Fitting an antibody to a RelE/ParE family toxin

A surface that mixes acids, bases, small hydrophobic patches and exposed backbone poses a chemical problem: a binder must cover it while replacing the water that its polar groups give up. The site here, on a type II toxin-antitoxin system RelE/ParE family toxin from Acidobacteriota, ran from a helix through a loop into a strand. The binder was an antibody Fv. All structures and mutational effects were inferred from computer predictions, not measured.

Target: MKQIRFDPNVPAEVRSIGQQTALQILTALHRYAETGVGSVKPLSGEFEGLLRLRVGNYRVLFDETEDTITVHRVLDRKDAYR

Starting antibody: VH: QVQLQESGPGLVAPSQSLSITCTVSGFSLKSYAVNWVRQPPGKGLEWLGMIARSGKTYYNSALKSRLSISKDNSKSQVFLKMNSLHTDDTARYYCARMDLGAFDYWGQGTTLTVSS VL: DIVLTQSPASLSASVGETVTITCRASGNIDDNLAWYQQKQGKSPQLLVYSADRLGDGVPSRFSGSGSGTQYSLKINSLQPEDFGSYYCQHSDDKSITFGGGTKLEIK

Computed backbone of the complex, before any changes:
Amino acid sequence: MKQIRFDPNVPAEVRSIGQQTALQILTALHRYAETGVGSVKPLSGEFEGLLRLRVGNYRVLFDETEDTITVHRVLDRKDAYR
Amino acid sequence: QVQLQESGPGLVAPSQSLSITCTVSGFSLKSYAVNWVRQPPGKGLEWLGMIARSGKTYYNSALKSRLSISKDNSKSQVFLKMNSLHTDDTARYYCARMDLGAFDYWGQGTTLTVSS
Amino acid sequence: DIVLTQSPASLSASVGETVTITCRASGNIDDNLAWYQQKQGKSPQLLVYSADRLGDGVPSRFSGSGSGTQYSLKINSLQPEDFGSYYCQHSDDKSITFGGGTKLEIK
Repeated sequence: MKQIRFDPNVPAEVRSIGQQTALQILTALHRYAETGVGSVKPLSGEFEGLLRLRVGNYRVLFDETEDTITVHRVLDRKDAYR
Repeated sequence: QVQLQESGPGLVAPSQSLSITCTVSGFSLKSYAVNWVRQPPGKGLEWLGMIARSGKTYYNSALKSRLSISKDNSKSQVFLKMNSLHTDDTARYYCARMDLGAFDYWGQGTTLTVSS
Repeated sequence: DIVLTQSPASLSASVGETVTITCRASGNIDDNLAWYQQKQGKSPQLLVYSADRLGDGVPSRFSGSGSGTQYSLKINSLQPEDFGSYYCQHSDDKSITFGGGTKLEIK
């Protein structure tokens, strides 16, 4: 399984989400790290080099190396890419 | 260059077991999940199961009781075992690498015939 | 579990025509959909992933679109090498599913 790291602001973003929804997001992220399965797309433009994992109304913005996933943001769809 | 190649017995009698090996090159089994897919003659594709980067396995629920997938990361090999074969298991068997939820590289497949 | 229904099951078309193949999911699949081409006697080859992203080396006459439960593969200006079978595929953390396939034949 790839290691998951959070940028400094991400824990606060996750804590601002209702507990059940936050668990769904973290579970989906862990699943992607383990299997590569998930609603993931490459991003373009100013977000070039990043990937987006979709979990319900939320988007997880991250990058990925051979052994590490680094999460940069966890955003509600209405706030994504702002 | 990424490659996958299946090797198996070709012909097996009913009630016996199938063992197929997928040998991979150009990528690490620690970095990518590998999936097994079969195709009966003239029919569509049927997913059999997956071995994740971690070694955890997932199976088609209809076949789960007869399937076992394992791997050896150091040998770059993935193994499919299927027990209690039926003539309905006659098919071409593929292994495929998963990336971003899709199968980006496939082996050429190996044909299994289950016949008396 | 998600069921994928492809239509049509078969399609005849001439070189130079534009065709569209559809894949309907039994529930929202959030663009987790891929398209494959399979020529007679060959392995499947990836055309589209994440609903609308072309695989490496895939000609730009192929395009994927759709969202939610409705997805399409479009082939502009058919070439002789485009005839064969096409499959959609969905994956989630519970299962991986293929559509029933669409056979594209020369008219």

Antibody residues are marked HC (heavy chain) or LC (light chain) and numbered sequentially along each chain; unmarked residues belong to the target. Each step was compared with the working design, the best so far.

Step 1 combined HC A52Q with LC D93R and was predicted to destabilize the complex severely. HC Ala52 had rested against Glu34 and Thr35, while LC Asp93 had touched Arg31 and hydrogen-bonded to it through its backbone. No reliable pose emerged, so crowding by the glutamine and repulsion between the arginines both remained conjectures.

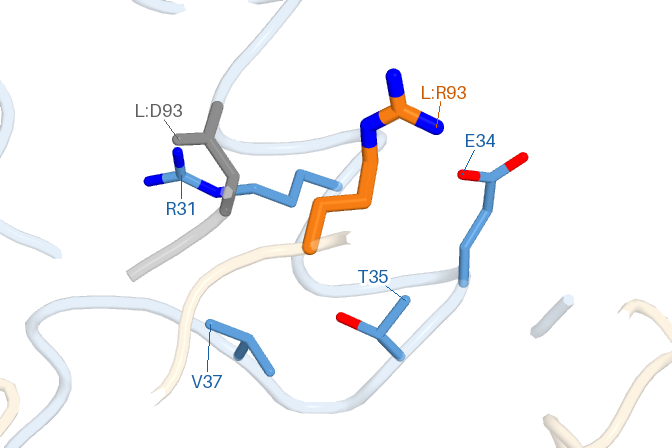
LC D93R is shown with Arg31, Glu34, Thr35 and Val37, with the old side chain gray, the new one orange and target residues blue. Each close-up shows one of several predicted models, with close polar atoms joined by dashes; some don't hold up in repeat predictions, and the text doesn't count them.

In step 2, HC A52G ranked far better and became the working design. Glycine hardly touched Glu34 and Thr35, but the backbones of HC Arg53 and HC Ser54 gained hydrogen bonds to Glu34, and HC Ala33 met Thr35. Removing the methyl group probably let this loop settle against the helix end, outweighing some packing lost elsewhere.

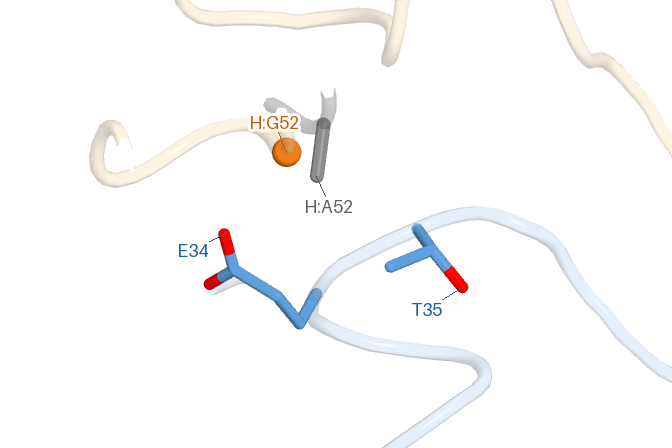
HC A52G is shown with Glu34 and Thr35.

Predicted affinity fell in step 3, with HC S54G. Serine had bonded to Glu34 through both backbone and hydroxyl, and glycine kept only the backbone bond. A hydroxyl suits a carboxylate, and a new backbone bond from HC Lys56 apparently could not replace it.

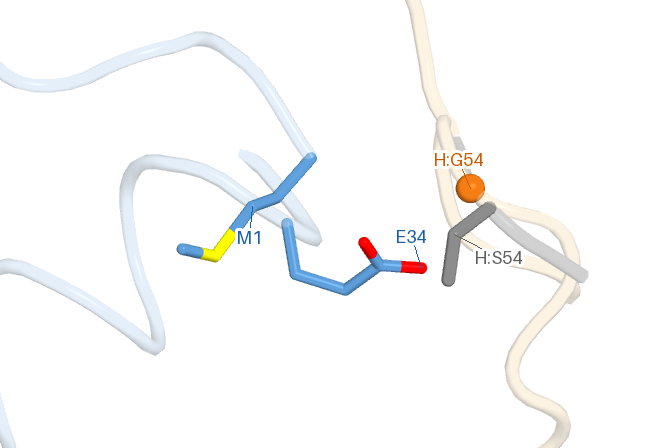
HC S54G is shown with Met1 and Glu34.

Step 4, HC S31H, left the ranking essentially unchanged. The serine's hydrogen bond to Glu66 gave way to histidine packing against the same residue, seemingly an even trade. The working design kept serine.

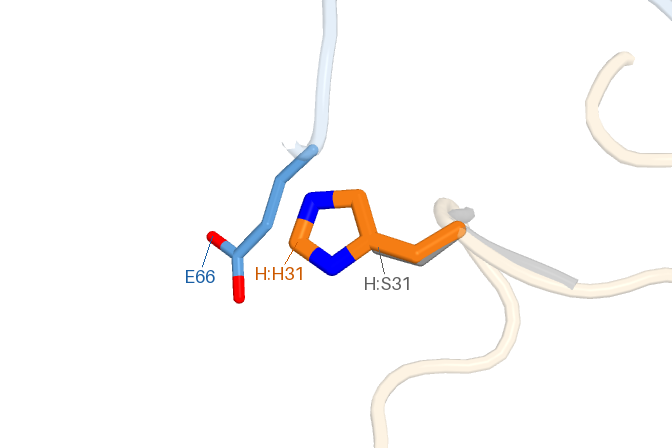
HC S31H is shown with Glu66.

HC Y58K and LC D30E, in step 5, came out far behind in the prediction. HC Tyr58 had lain against Arg31 and Thr35, whereas lysine found no lasting partner. The glutamate formed salt bridges with Arg52, Arg54 and Arg59 but lost the aspartate's bonds to Ser39 and Gly56. The backbone bonds to Glu34 gained in step 2 also disappeared. The new ion pairs seemingly could not cover these losses, though neither mutation was tested alone.

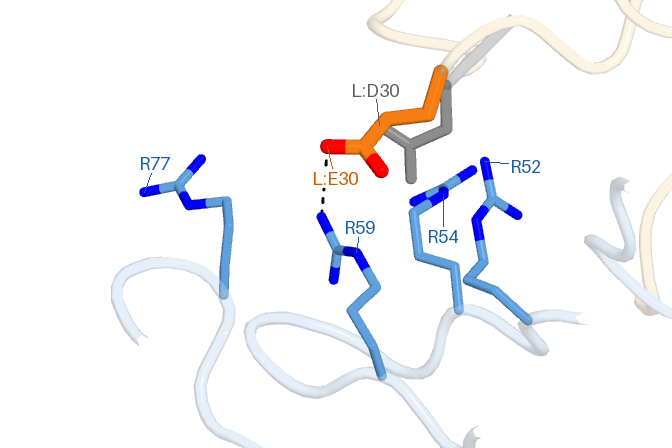
LC D30E is shown with Arg52, Arg54, Arg59 and Arg77, the old binder laid onto the new pose.

Step 6 paired LC S50Q with LC K94S, was predicted to stabilize the complex, and was carried forward. LC Ser50 had bonded to the Val40 backbone and touched Lys41. The longer glutamine also reached the Gly38 backbone and lay along Ser39, Val40 and Lys41, as suits an amide facing exposed peptide groups. LC position 94 only grazed Arg31 before and after. Glutamine offered the more visible explanation, but removing a positive charge near Arg31 may also have helped.

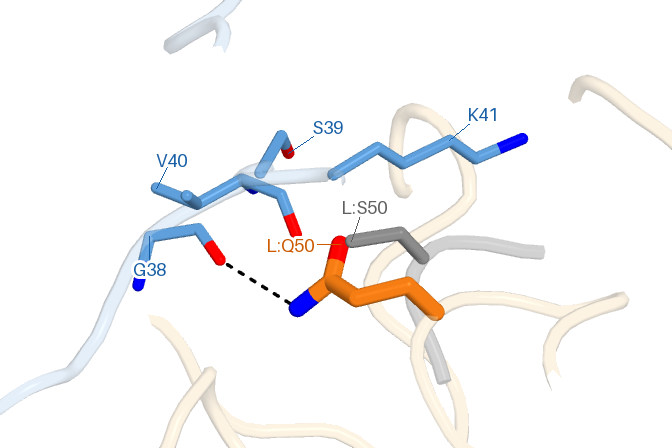
LC S50Q is shown with Gly38, Ser39, Val40 and Lys41.

In step 7, HC K56N with HC L100T ranked worse. Asparagine kept the lysine's contact with Glu34 and added a backbone bond to it. Threonine gained a backbone bond to Gly36 and still touched Val40, but lost the leucine's contact with Tyr32. HC Met50 also left Val37. Reduced hydrophobic packing may have outweighed the new bonds, as may the loss of a positive charge near Glu34.

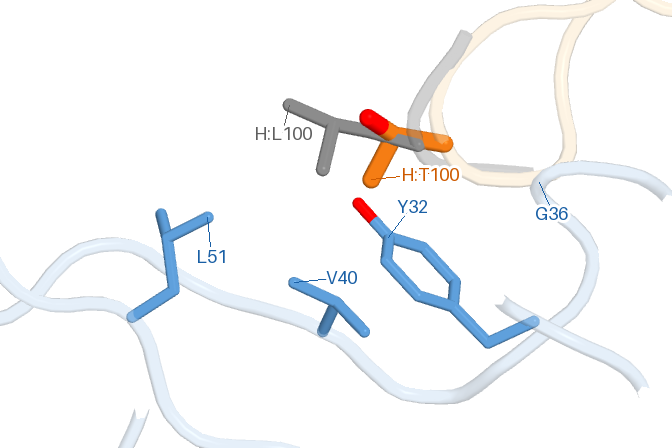
HC L100T is shown with Tyr32, Gly36, Val40 and Leu51.

HC G101R, step 8, lowered predicted affinity sharply. The glycine had shared a backbone-to-backbone hydrogen bond with Gly36. Arginine made no stable contact, the pose shifted, and the heavy chain lost contacts with Lys2, Gly36 and Glu66. Such a close approach of two backbones probably left no room for a large side chain.

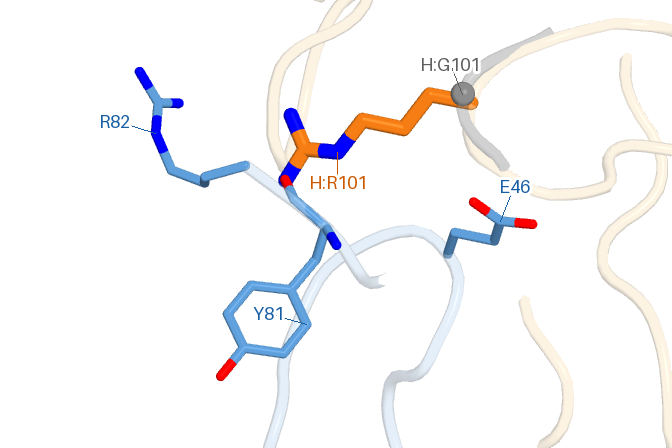
HC G101R is shown with Glu46, Tyr81 and Arg82, the old binder laid onto the new pose.

Step 9, LC R53K, came out behind in the prediction. Arginine had packed against Lys41 and Pro42 and bonded to the Pro42 backbone, despite the like charge of Lys41. Lysine retained only the Pro42 packing, and LC Asn32 lost contact with Gly38 and Ser39. Since the charge was conserved, the guanidinium group's reach and flat shape were probably what mattered.

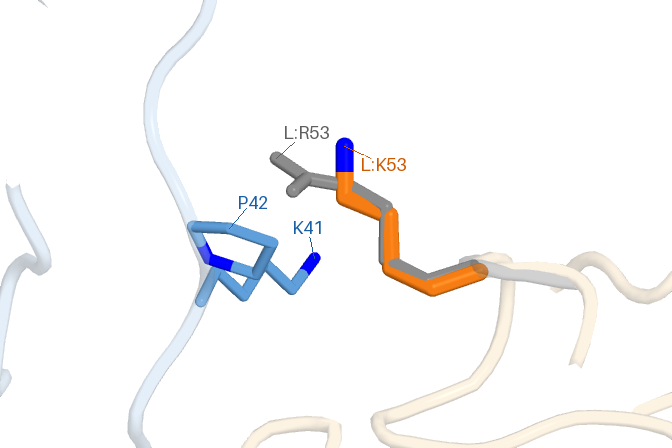
LC R53K is shown with Lys41 and Pro42.

Step 10 joined HC G101L to LC D30H and ranked far worse. No dependable pose remained in which to follow the glycine's bond to Gly36 or the aspartate's contacts with Ser39 and Arg54. Crowding at HC position 101 would fit step 8, but removing an acid beside Arg54 could have contributed.

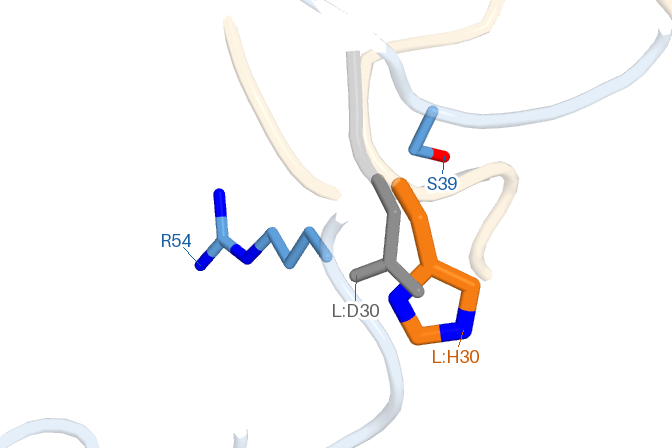
LC D30H is shown with Ser39 and Arg54, the variant laid onto the earlier design's pose.

With HC R53L and LC D93T in step 11, predicted affinity rose, and both entered the working design. HC Arg53 had bonded to the backbones of Ala33 and Glu66 but held its charge close to Lys2. Leucine gave up those bonds, preserved the backbone bonds to Glu34, and packed against Met1, Lys2 and Glu34. Threonine lost the aspartate's backbone bond to Arg31 and only brushed Arg31 and Val37. Replacing repulsion with nonpolar contact was a plausible benefit, though the pairing left the credit uncertain.

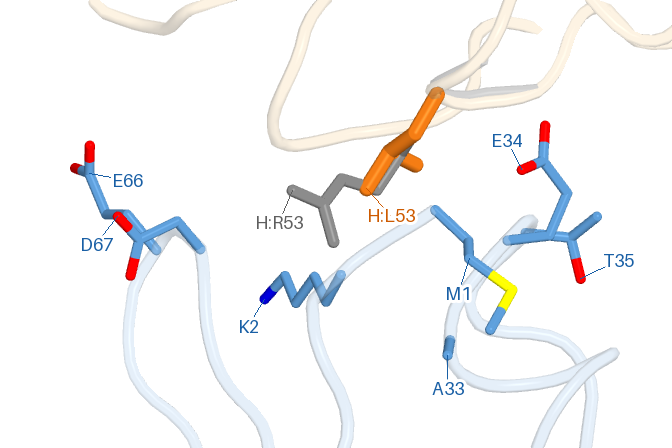
HC R53L is shown with Met1, Lys2, Ala33, Glu34, Thr35 and Glu66.

Step 12, HC L53Y, was predicted to destabilize the complex strongly. Tyrosine kept the leucine's contacts, added packing on Ala33 and Thr35, and bonded to the Gly36 backbone, while HC Met98 lost its contact with Gly36. These contacts did not readily explain so large a drop; the rigid ring may have fitted poorly.

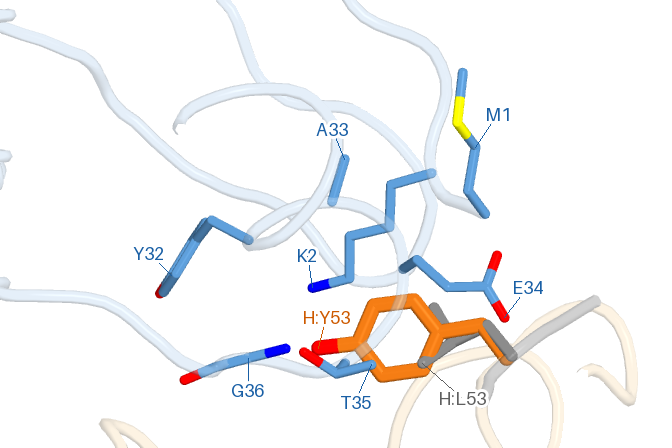
HC L53Y is shown with Met1, Lys2 and the stretch from Tyr32 to Gly36.

In step 13, HC G101R with LC N32P finished far behind in the prediction. The antibody took a different pose, in which arginine paired with Glu46 and the glycine's bond to Gly36 was gone. Proline lost even the asparagine's faint contact with Gly38 and Ser39. The arginine alone had been damaging in step 8, so the proline's share was unclear.

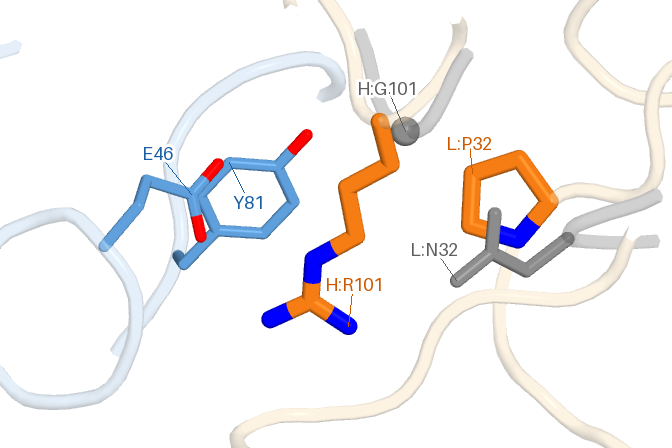
HC G101R and LC N32P are shown with Glu46 and Tyr81, the old binder laid onto the new pose.

HC A33Q ranked worse in step 14. Alanine had simply touched Thr35; glutamine also packed against Glu34 and bonded to its backbone. However, HC Met50 lost Val37 and LC Gln50 lost Ser39, suggesting that the larger residue disturbed the neighboring fit.

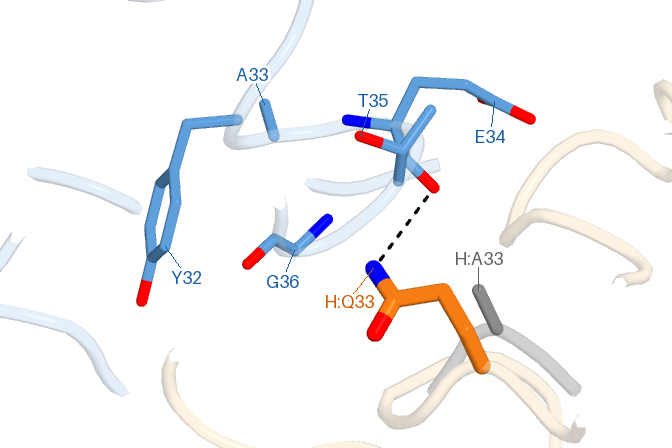
HC A33Q is shown with the stretch from Tyr32 to Gly36.

Step 15 brought HC L53R together with LC D92S, and predicted affinity fell. Arginine bonded to the Tyr32 and Ala33 backbones and formed a salt bridge with Glu64, but lacked the leucine's Met1 contact and again stood near Lys2. LC Asp92 had skimmed Arg31 and Val37, and serine skimmed only Val37. The result agreed with a preference for leucine, although the lost acid may also have mattered.

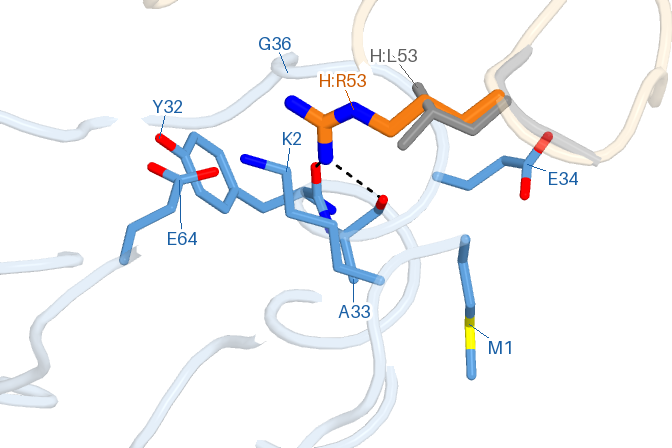
HC L53R is shown with Met1, Lys2, Tyr32, Ala33, Glu34 and Glu64.

HC G101I, in step 16, was predicted to destabilize the complex greatly. Where glycine had bonded to Gly36, isoleucine yielded no credible pose. Because this mutation was uncharged and made alone, it pointed to bulk or backbone geometry as the problem common to the substitutions there.

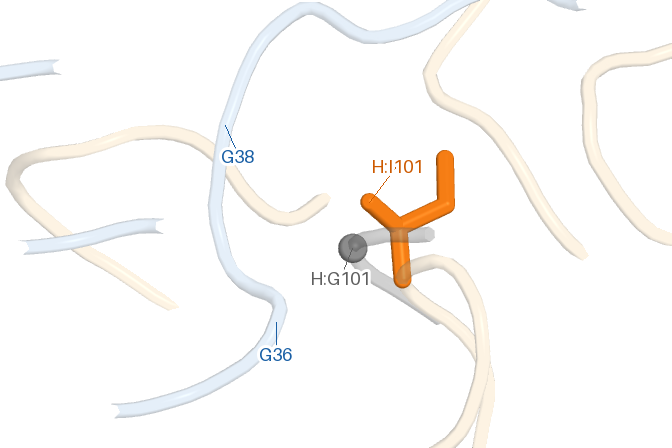
HC G101I is shown with Gly36 and Gly38.

The best design overall came from step 11 and carried HC A52G, HC R53L, LC S50Q, LC D93T and LC K94S. It ranked far better than the starting antibody, and its interface was predicted with confidence.

Final antibody: VH: QVQLQESGPGLVAPSQSLSITCTVSGFSLKSYAVNWVRQPPGKGLEWLGMIGLSGKTYYNSALKSRLSISKDNSKSQVFLKMNSLHTDDTARYYCARMDLGAFDYWGQGTTLTVSS VL: DIVLTQSPASLSASVGETVTITCRASGNIDDNLAWYQQKQGKSPQLLVYQADRLGDGVPSRFSGSGSGTQYSLKINSLQPEDFGSYYCQHSDTSSITFGGGTKLEIK

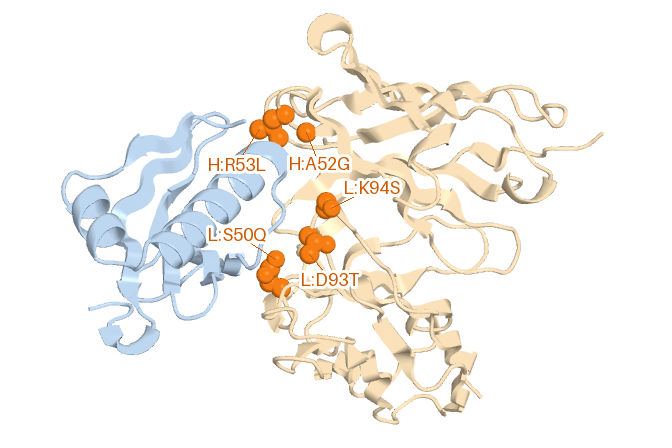
The whole final complex is shown with the target pale blue, the binder pale orange and the side chains that differ from the start as orange spheres.

For this target, the predictions favored a close fit to the stretch from Glu34 to Pro42. They favored glycine at HC 52 and HC 101, where the chains approached closely, a small alanine at HC 33 against Thr35, and a serine hydroxyl at HC 54 for Glu34. Leucine suited HC 53 beside Met1 and Lys2. On the light chain, the amide of LC Gln50 and the guanidinium of LC Arg53 served the exposed target backbone.

With less direct evidence, the predictions also favored keeping HC Tyr58 on Thr35, HC Leu100 on Tyr32 and Val40, and LC Asp30 by Arg54. LC Asp31 and LC Asp52 paired with Lys41 but were never varied. The choices to avoid were bulk at the tight positions, tyrosine and probably positive charge at HC 53, and new polar contacts bought at the expense of the existing fit.